Student: The target is GTP cyclohydrolase 1 from Actinomycetota.

Target sequence: MVAGLAELLSCPAWEFTTFPNREGQHELVLARDVPFTSLCAHHLLPFSGTAHVGVIPGQRIAGLSKLARTVETFAARMQVQEELGQQIATFLEERLECRGVGVVLTAEHLCMTRRGVRALGSDTVTIACRGALRDDPAARAEFLQLAVPQVRRAA

Starting minibinder: DREERVFRTLHTYAKNILRYAERGDKRRALRYYRYFIRELEENGYEDKIEINRRFYEPIIDGVQ

Computed backbone of the complex, before any changes:
């Protein structure tokens, strides 16, 4: 996001501390089942769900709690689910200089019909990937197998 | 910026409505619901009030 205003870029009010990747860690790191609630830009109705955030480290690393806090920070804004995922992916890619980022958001949206508020009855899944998690089919497949609900719910 | 602060406040209230309703705390859910509606009214979102009433009131009314 290139908003031009420091206030928009200050969405994460907390410290996103990173460290040099001295060990050369390059395996996928995945924060799974991060809960979030946000407000839909159109009607300010809430939408809630879970986020799965994967990073293939590059030059910098961060603790797993920072991945979850990044989700929570961006969700605390007026959002469209697709944009929420893209914002998280862009932020992590830029701050970690990573080889890949993947963000999967699964959320239930309640939409208003002319007769009243109705649940959609199903989830909306959005995927935002960067680097190797976008471009390397094997890495992408591994990430999605771990993150996409229908794969994870094979019971 | 004021718009960002208003949205953050609305987000906090919304989370509390849903959280307290899920926990069975009808009284606190109602309190945050009133805060949420007042915030909409005070910040020029009057056109969002009715759809949000239709969303939250059944959830809160279903709390025992």
């Amino acid at each position: 996001m290139v908003a031009g205003l420091a206030e928009l870029l200050s969405c994460p009010a907390w410290e996103f501390t990173t460290f040099p990747n001295r060990e050369g860690q390059h395996e996928l790191v995945l924060a799974r089942d991060v809960p979030f609630t946000s407000l839909c830009a159109h009607h300010l109705l809430p939408f809630s769900g879970t986020a799965h955030v994967g990073v293939i480290p590059g030059q910098r690393i961060a603790g797993l709690s920072k991945l979850a806090r990044t989700v929570e920070t961006f969700a605390a804004r007026m959002q469209v689910q697709e944009e929420l995922g893209q914002q998280i992916a862009t932020f992590l890619e830029e701050r970690l200089e990573c080889r890949g980022v993947g963000v999967v958001l699964t959320a239930e949206h309640l939409c208003m019909t002319r007769r009243g508020v109705r649940a959609l009855g199903s989830d909306t899944v959005t995927i935002a990937c960067r680097g190797a998690l976008r471009d390397d089919p094997a890495a992408r497949a591994e990430f999605l197998q771990l993150a996409v609900p229908q794969v994870r719910r094979a019971a | 910026d004021r718009e960002e602060r208003v949205f953050r406040t609305l987000h906090t209230y919304a989370k509390n409505i849903l959280r307290y309703a899920e926990r069975g705390d009808k009284r606190r859910a109602l309190r945050y619901y009133r805060y949420f509606i007042r915030e909409l009214e005070e910040n020029g979102y009057e056109d969002k009030i009715e759809i949000n009433r239709r969303f939250y009131e059944p959830i809160i009314d279903g709390v025992q």

Tutor: All the structures and binding outcomes here are computed, not measured.

Student: The first round is K48M, in the binder's third helix, where the lysine rests against target H43. What happens?

Tutor: It comes out behind in the prediction, so the starting design stays as the parent. Methionine keeps H43 and adds target L44, which suggests that extra greasy contact cannot make up for losing lysine's charged tip.

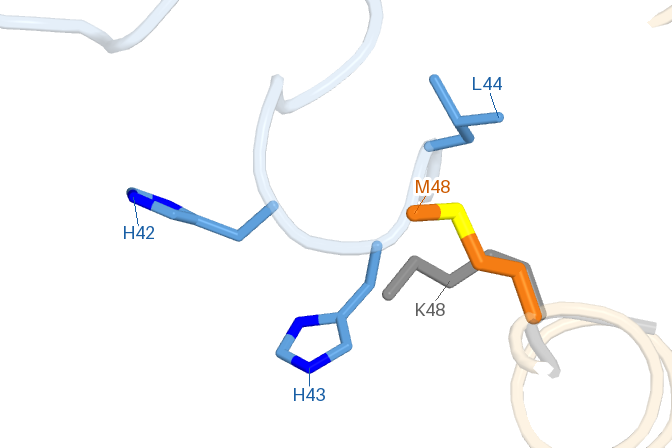
Binder K48M beside target H42, H43 and L44, with the old side chain gray, the new one orange and target residues blue. In every panel, a dashed line is a polar contact in that particular model; the text counts only contacts that most of the models share.

Student: Next come F36Y, L40Y and N52F together. F36 and L40, in helix 2, graze target L44, while N52 in helix 3 hydrogen-bonds to the backbone of target H43.

Tutor: Predicted binding is greatly reduced, and the parent stays. The variant has no reliable placement on the target. Phenylalanine cannot make asparagine's hydrogen bond, but any of the three substitutions could be responsible.

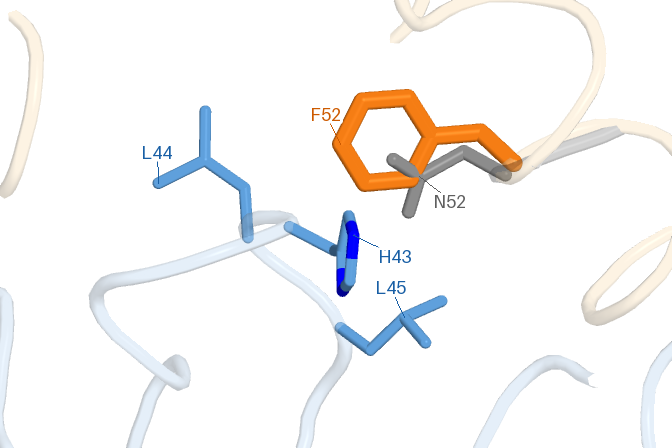
N52F near target H43, L44 and L45, with the variant overlaid on the parent's pose.

Student: What about R54W? This helix 3 arginine only brushes target M112.

Tutor: Predicted binding is essentially unchanged, and R54 is retained. Tryptophan lies against target C111 and R114, but these peripheral contacts seem to add little.

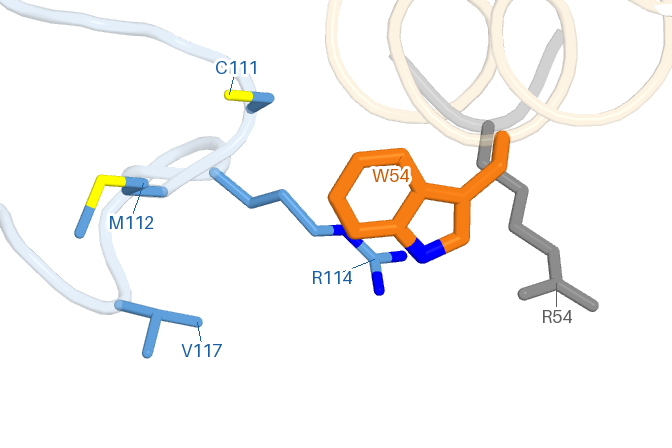
R54W with target C111, M112, R114 and V117.

Student: Now F7T, in helix 1, where the ring sits against target L44 and M78.

Tutor: That is computed to be favorable, and the variant becomes the parent. Threonine keeps M78 and trades L44 for target R77. A compact polar side chain may let the helix settle against this loop more easily than a bulky ring does.

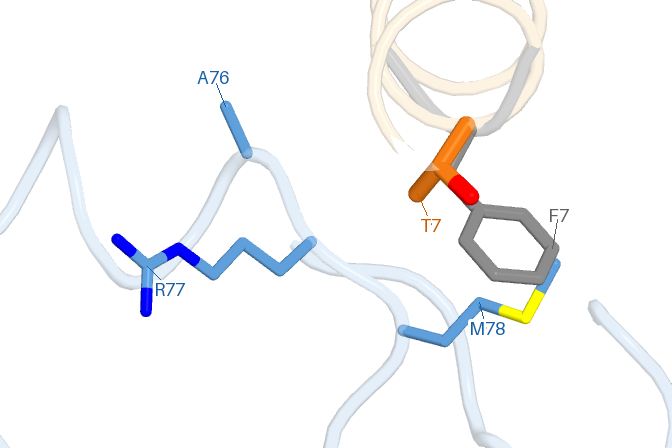
F7T by target A76, R77 and M78, with the earlier binder overlaid on the new pose.

Student: In this parent, K48 touches both H43 and L44 of the target. How does K48L fare?

Tutor: It falls far behind in the prediction and is dropped. No trustworthy pose emerges. Leucine, like methionine, lacks the charge, and its shorter, branched shape may fit even less well.

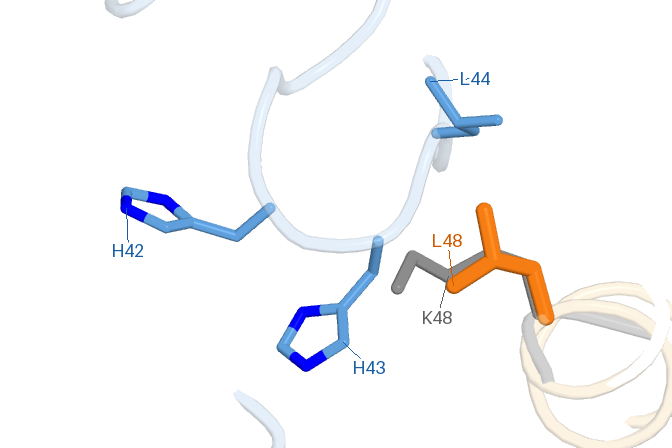
K48L near target H42, H43 and L44, with the variant overlaid on the parent's pose.

Student: And K48S, putting a small polar residue at that same contact?

Tutor: It is predicted to diminish binding sharply, so lysine stays. Serine only skims target H42, H43 and L44. Taken together, the replacements suggest that this position needs both reach and a charged end.

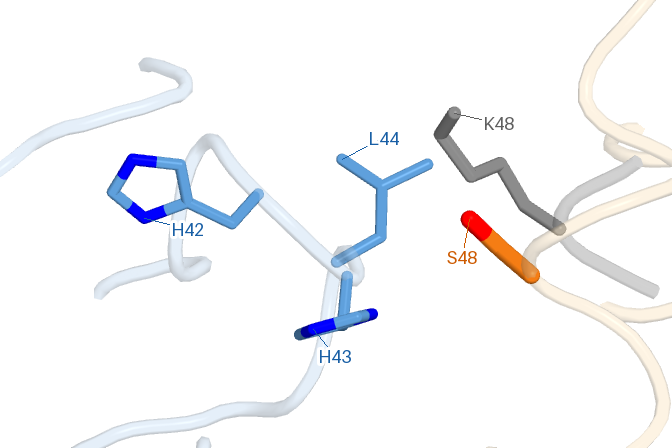
K48S alongside target H42, H43 and L44.

Student: The next round is R54Q, at the arginine that grazes target M112.

Tutor: The prediction is about level, and the parent stands. Glutamine makes no lasting contact with the target. Since tryptophan is also neutral, position 54 appears to contribute little.

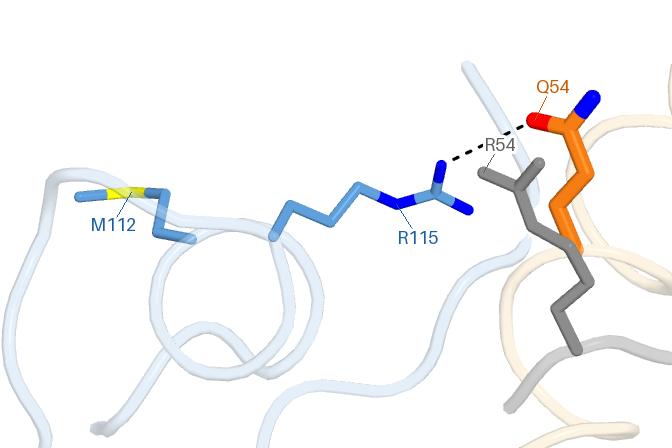
R54Q with target M112 and R115.

Student: What of T7Y, K48A and N52A together? On the target, T7 touches R77 and M78, K48 touches H43 and L44, and N52 bonds to the H43 backbone.

Tutor: The set is computed to be strongly unfavorable and is discarded. The binder's position becomes uncertain. Restoring bulk at 7, shortening the lysine and removing the hydrogen bond are all plausible causes that this round cannot separate.

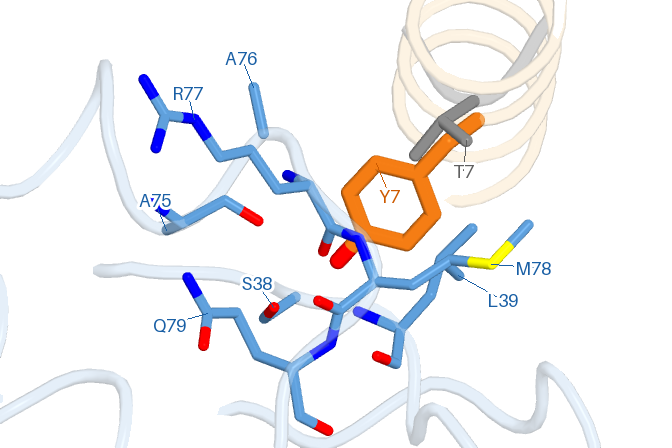
T7Y near target S38, L39 and A75 through Q79, with the variant overlaid on the parent's pose.

Student: Then K15M, in helix 1, where the lysine leans on target T37.

Tutor: Predicted binding is improved, and M15 is carried forward. Methionine also rests on T37, and its uncharged chain may suit the threonine's methyl group better. Elsewhere, binder E4 gains a salt bridge with target R77 as T7 loses contact with that arginine, so the benefit may be partly indirect.

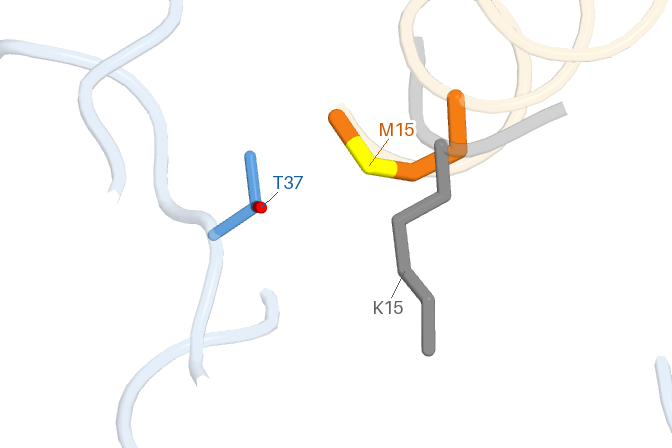
K15M next to target T37.

Student: How about L18F, F36Q and L40G? L18 in helix 1 meets target P46, and the other two lightly touch target L44.

Tutor: They come out well behind in the prediction, and none is kept. F18 spans target L45, P46 and L110, Q36 still grazes L44, and G40 makes no stable contact. The binder shifts: helix 1 gains contacts, but Y45 leaves target L44, and K48 and I51 leave target H43. Loosening helix 3 may be the cost, and glycine could also destabilize helix 2.

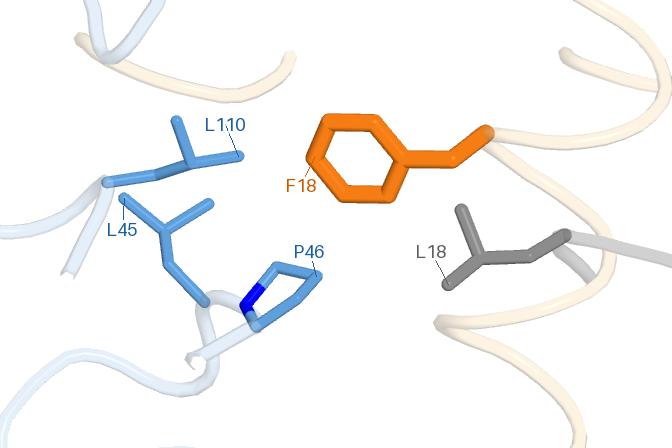
L18F with target L45, P46 and L110.

Student: Next is Y56F, removing the hydroxyl from a helix 3 tyrosine that just reaches target P46.

Tutor: Predicted binding is heavily reduced, so tyrosine stays. The variant finds no dependable pose. So light a contact does not explain so large a loss, though the hydroxyl might support the binder's own structure.

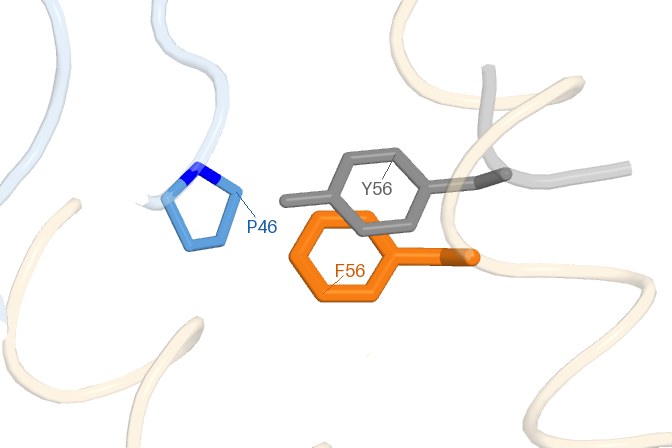
Y56F beside target P46.

Student: What does N52I do alone, at the asparagine bonded to the target's H43 backbone?

Tutor: It is computed to be very unfavorable and is not adopted. Isoleucine lies against target L44 but cannot supply the hydrogen bond. The pose moves, with binder K48 losing H43 while helix 1 picks up contacts with target L39, A76 and R77. The bond probably holds helix 3 in register.

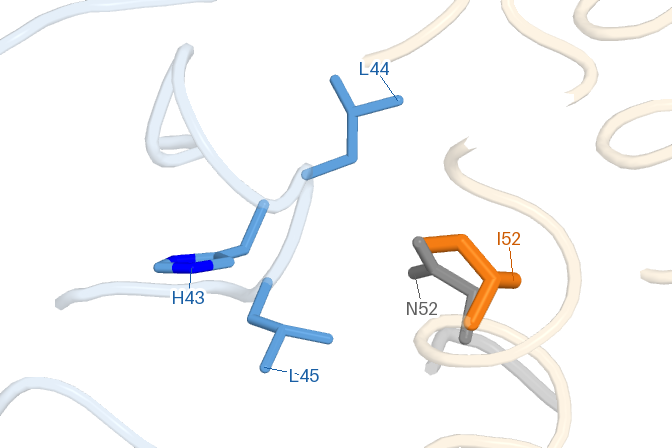
N52I with target H43, L44 and L45.

Student: Now E3T, F36Y and Y56S. E3 in helix 1 touches target M78, F36 brushes target L44, and Y56 brushes target P46.

Tutor: This combination is predicted to diminish binding severely, leaving the parent in place. No convincing complex is modelled. Y56S is a suspect, given the result for Y56F, but the other substitutions may contribute.

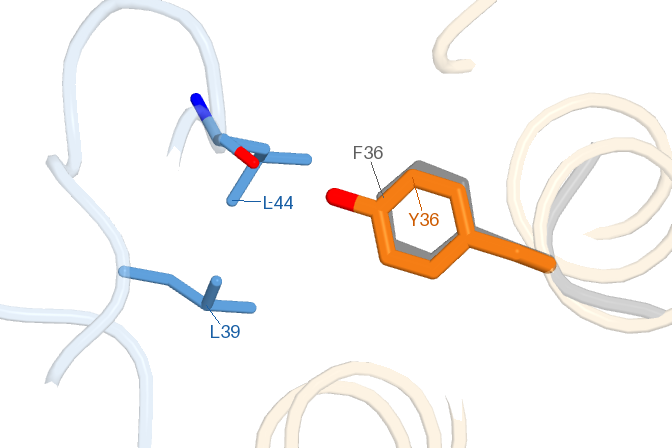
F36Y near target L39 and L44, with the variant overlaid on the parent's pose.

Student: What about E4D, R8Q and F55Y? E4 forms a salt bridge with target R77, R8 skims target A76 and R77, and F55 in helix 3 covers target L45, P46 and L110.

Tutor: The trio comes out ahead in the prediction and becomes the parent. D4 keeps the bridge, Q8 settles against R77, and Y55 covers the same hydrophobic patch, although binder L18 loses target P46 and K48 loses target L44. Removing a positive charge beside R77 plausibly eases repulsion, but no single substitution can be credited.

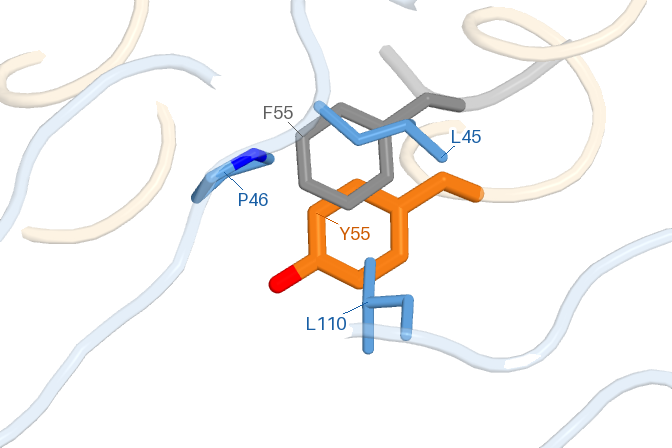
F55Y with target L45, P46 and L110.

Student: Then come Q8E, L10R and I51L. Q8 rests on target R77, L10 in helix 1 grazes target L39 and L44, and I51 in helix 3 contacts target H43 and L45.

Tutor: Predicted binding is much reduced, and all three are dropped. E8 forms a salt bridge with R77, R10 reaches target M78, and L51 keeps isoleucine's partners. However, the binder moves, E3 loses M78, and T7 loses a hydrogen bond it makes to the M78 backbone in the parent. The new bridge apparently cannot offset the disruption.

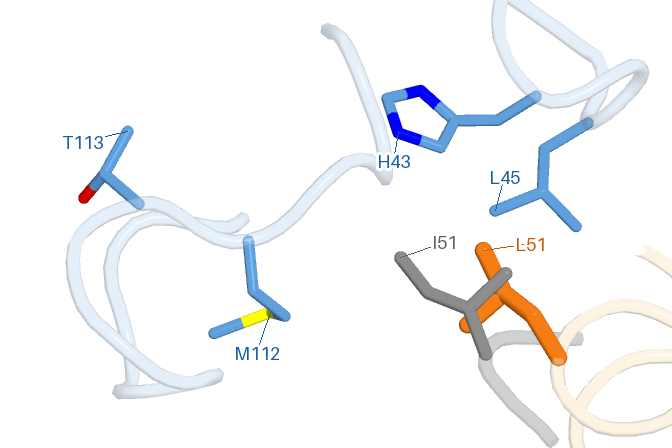
I51L among target H43, L45, M112 and T113.

Student: And L10M by itself, where leucine lightly meets target L39 and L44?

Tutor: It is computed to be unfavorable, so leucine remains. M10 presses against L44, as binder L40 and K48 now do too. Meanwhile E3 loses target M78, T7 loses its backbone hydrogen bond, and Q8 leaves target R77. As with arginine, a longer side chain here may pry helix 1 from that loop.

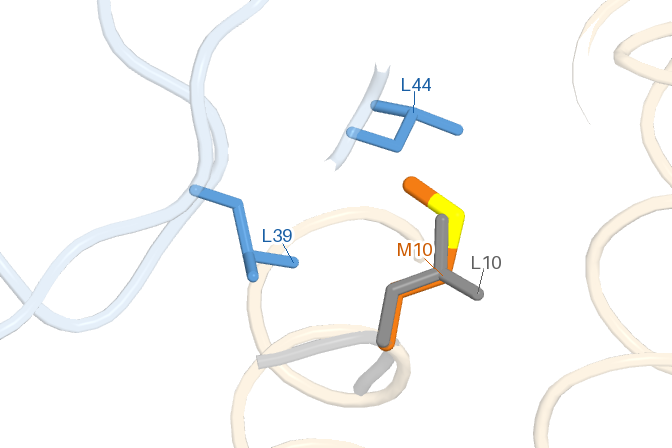
L10M near target L39 and L44, with the parent overlaid on the new pose.

Student: How does N52A fare alone, in place of the side chain that bonds to the target's H43 backbone?

Tutor: It lands far behind in the prediction, and N52 is kept. Alanine only grazes target L44, and the pose shifts. Binder Y45 loses L44 and E3 loses target M78, while T7 bonds to M78 through its own backbone instead, and L10 and A14 gain contacts. With small and bulky replacements both faring badly, the missing asparagine hydrogen bond is the likely cause.

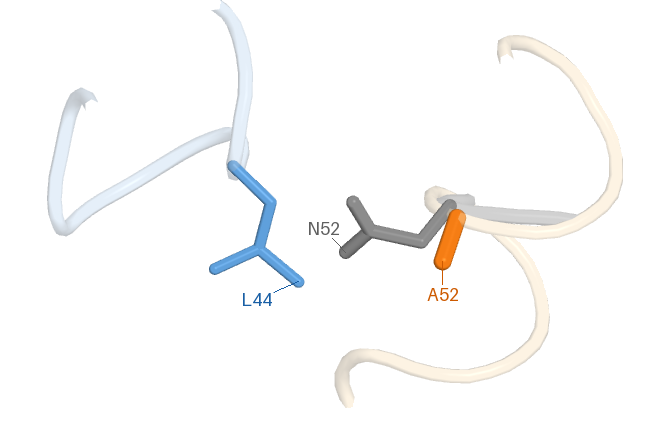
N52A by target L44, with the parent overlaid on the new pose.

Student: What about T7G, Y45A and Y55L? T7 touches target M78 and bonds to its backbone, Y45 in helix 3 rests on target L44, and Y55 covers target L45, P46 and L110.

Tutor: Predicted binding is reduced, and the parent holds. G7 only skims target L39, R77 and M78, and A45 has no persistent contact. L55 keeps the patch and adds target V117. Binder K48 and R54 gain contacts, while Q8 and Y56 lose theirs. The trimming at 7 and 45 may explain the decline, though neither is isolated.

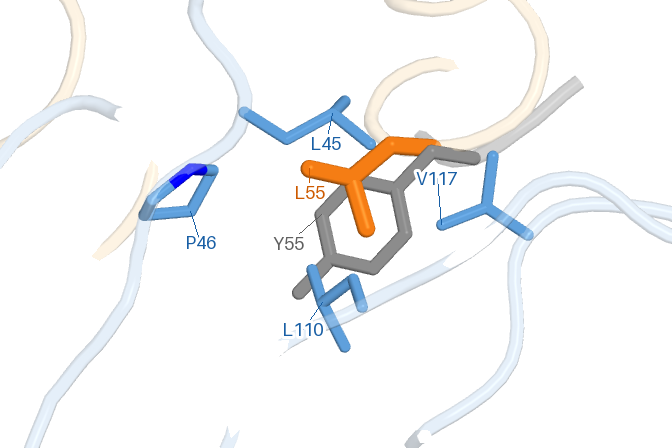
Y55L with target L45, P46, L110 and V117.

Student: Which design is best overall?

Tutor: The one carrying E4D, F7T, R8Q, K15M and F55Y. It comes out far ahead of the start in the prediction, with a confidently modelled interface.

Its sequence is: DREDRVTQTLHTYAMNILRYAERGDKRRALRYYRYFIRELEENGYEDKIEINRRYYEPIIDGVQ

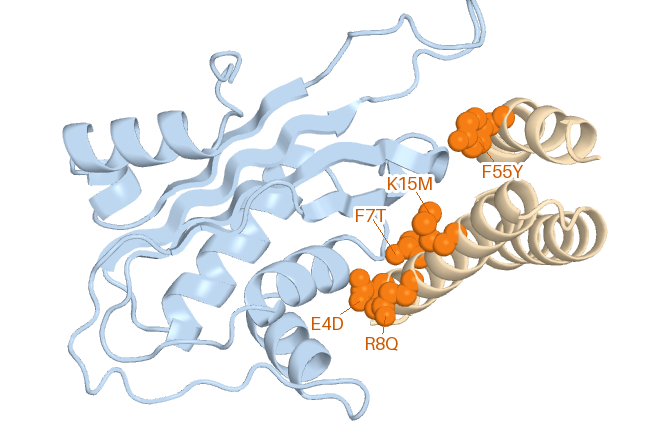
The final complex, with the target pale blue, the binder pale orange and side chains that differ from the start as orange spheres.

Student: So what does this target want from a binder?

Tutor: The predictions favor two helices anchored by hydrogen bonds to the target's backbone. In helix 1, that means a small polar threonine at 7 against target M78, with E3 alongside. An acidic residue at 4 and a neutral one at 8 face target R77, and methionine at 15 rests on target T37. Binder H11 bonds to the T37 backbone and touches target S38, L39 and A76, though no round tests it.

In helix 3, they favor asparagine at 52 for the target's H43 backbone, a long charged lysine at 48 beside target H42 and H43, and tyrosine at 56 by target P46. Binder Y45, I51 and an aromatic ring at 55 cover the hydrophobic surface of target L44, L45, P46 and L110. Position 54 tolerates change.

The predictions argue against replacing K48, N52 or Y56, returning a bulky ring to 7, or lengthening the side chain at 10. Above all, avoid adding contacts at the expense of the backbone hydrogen bonds.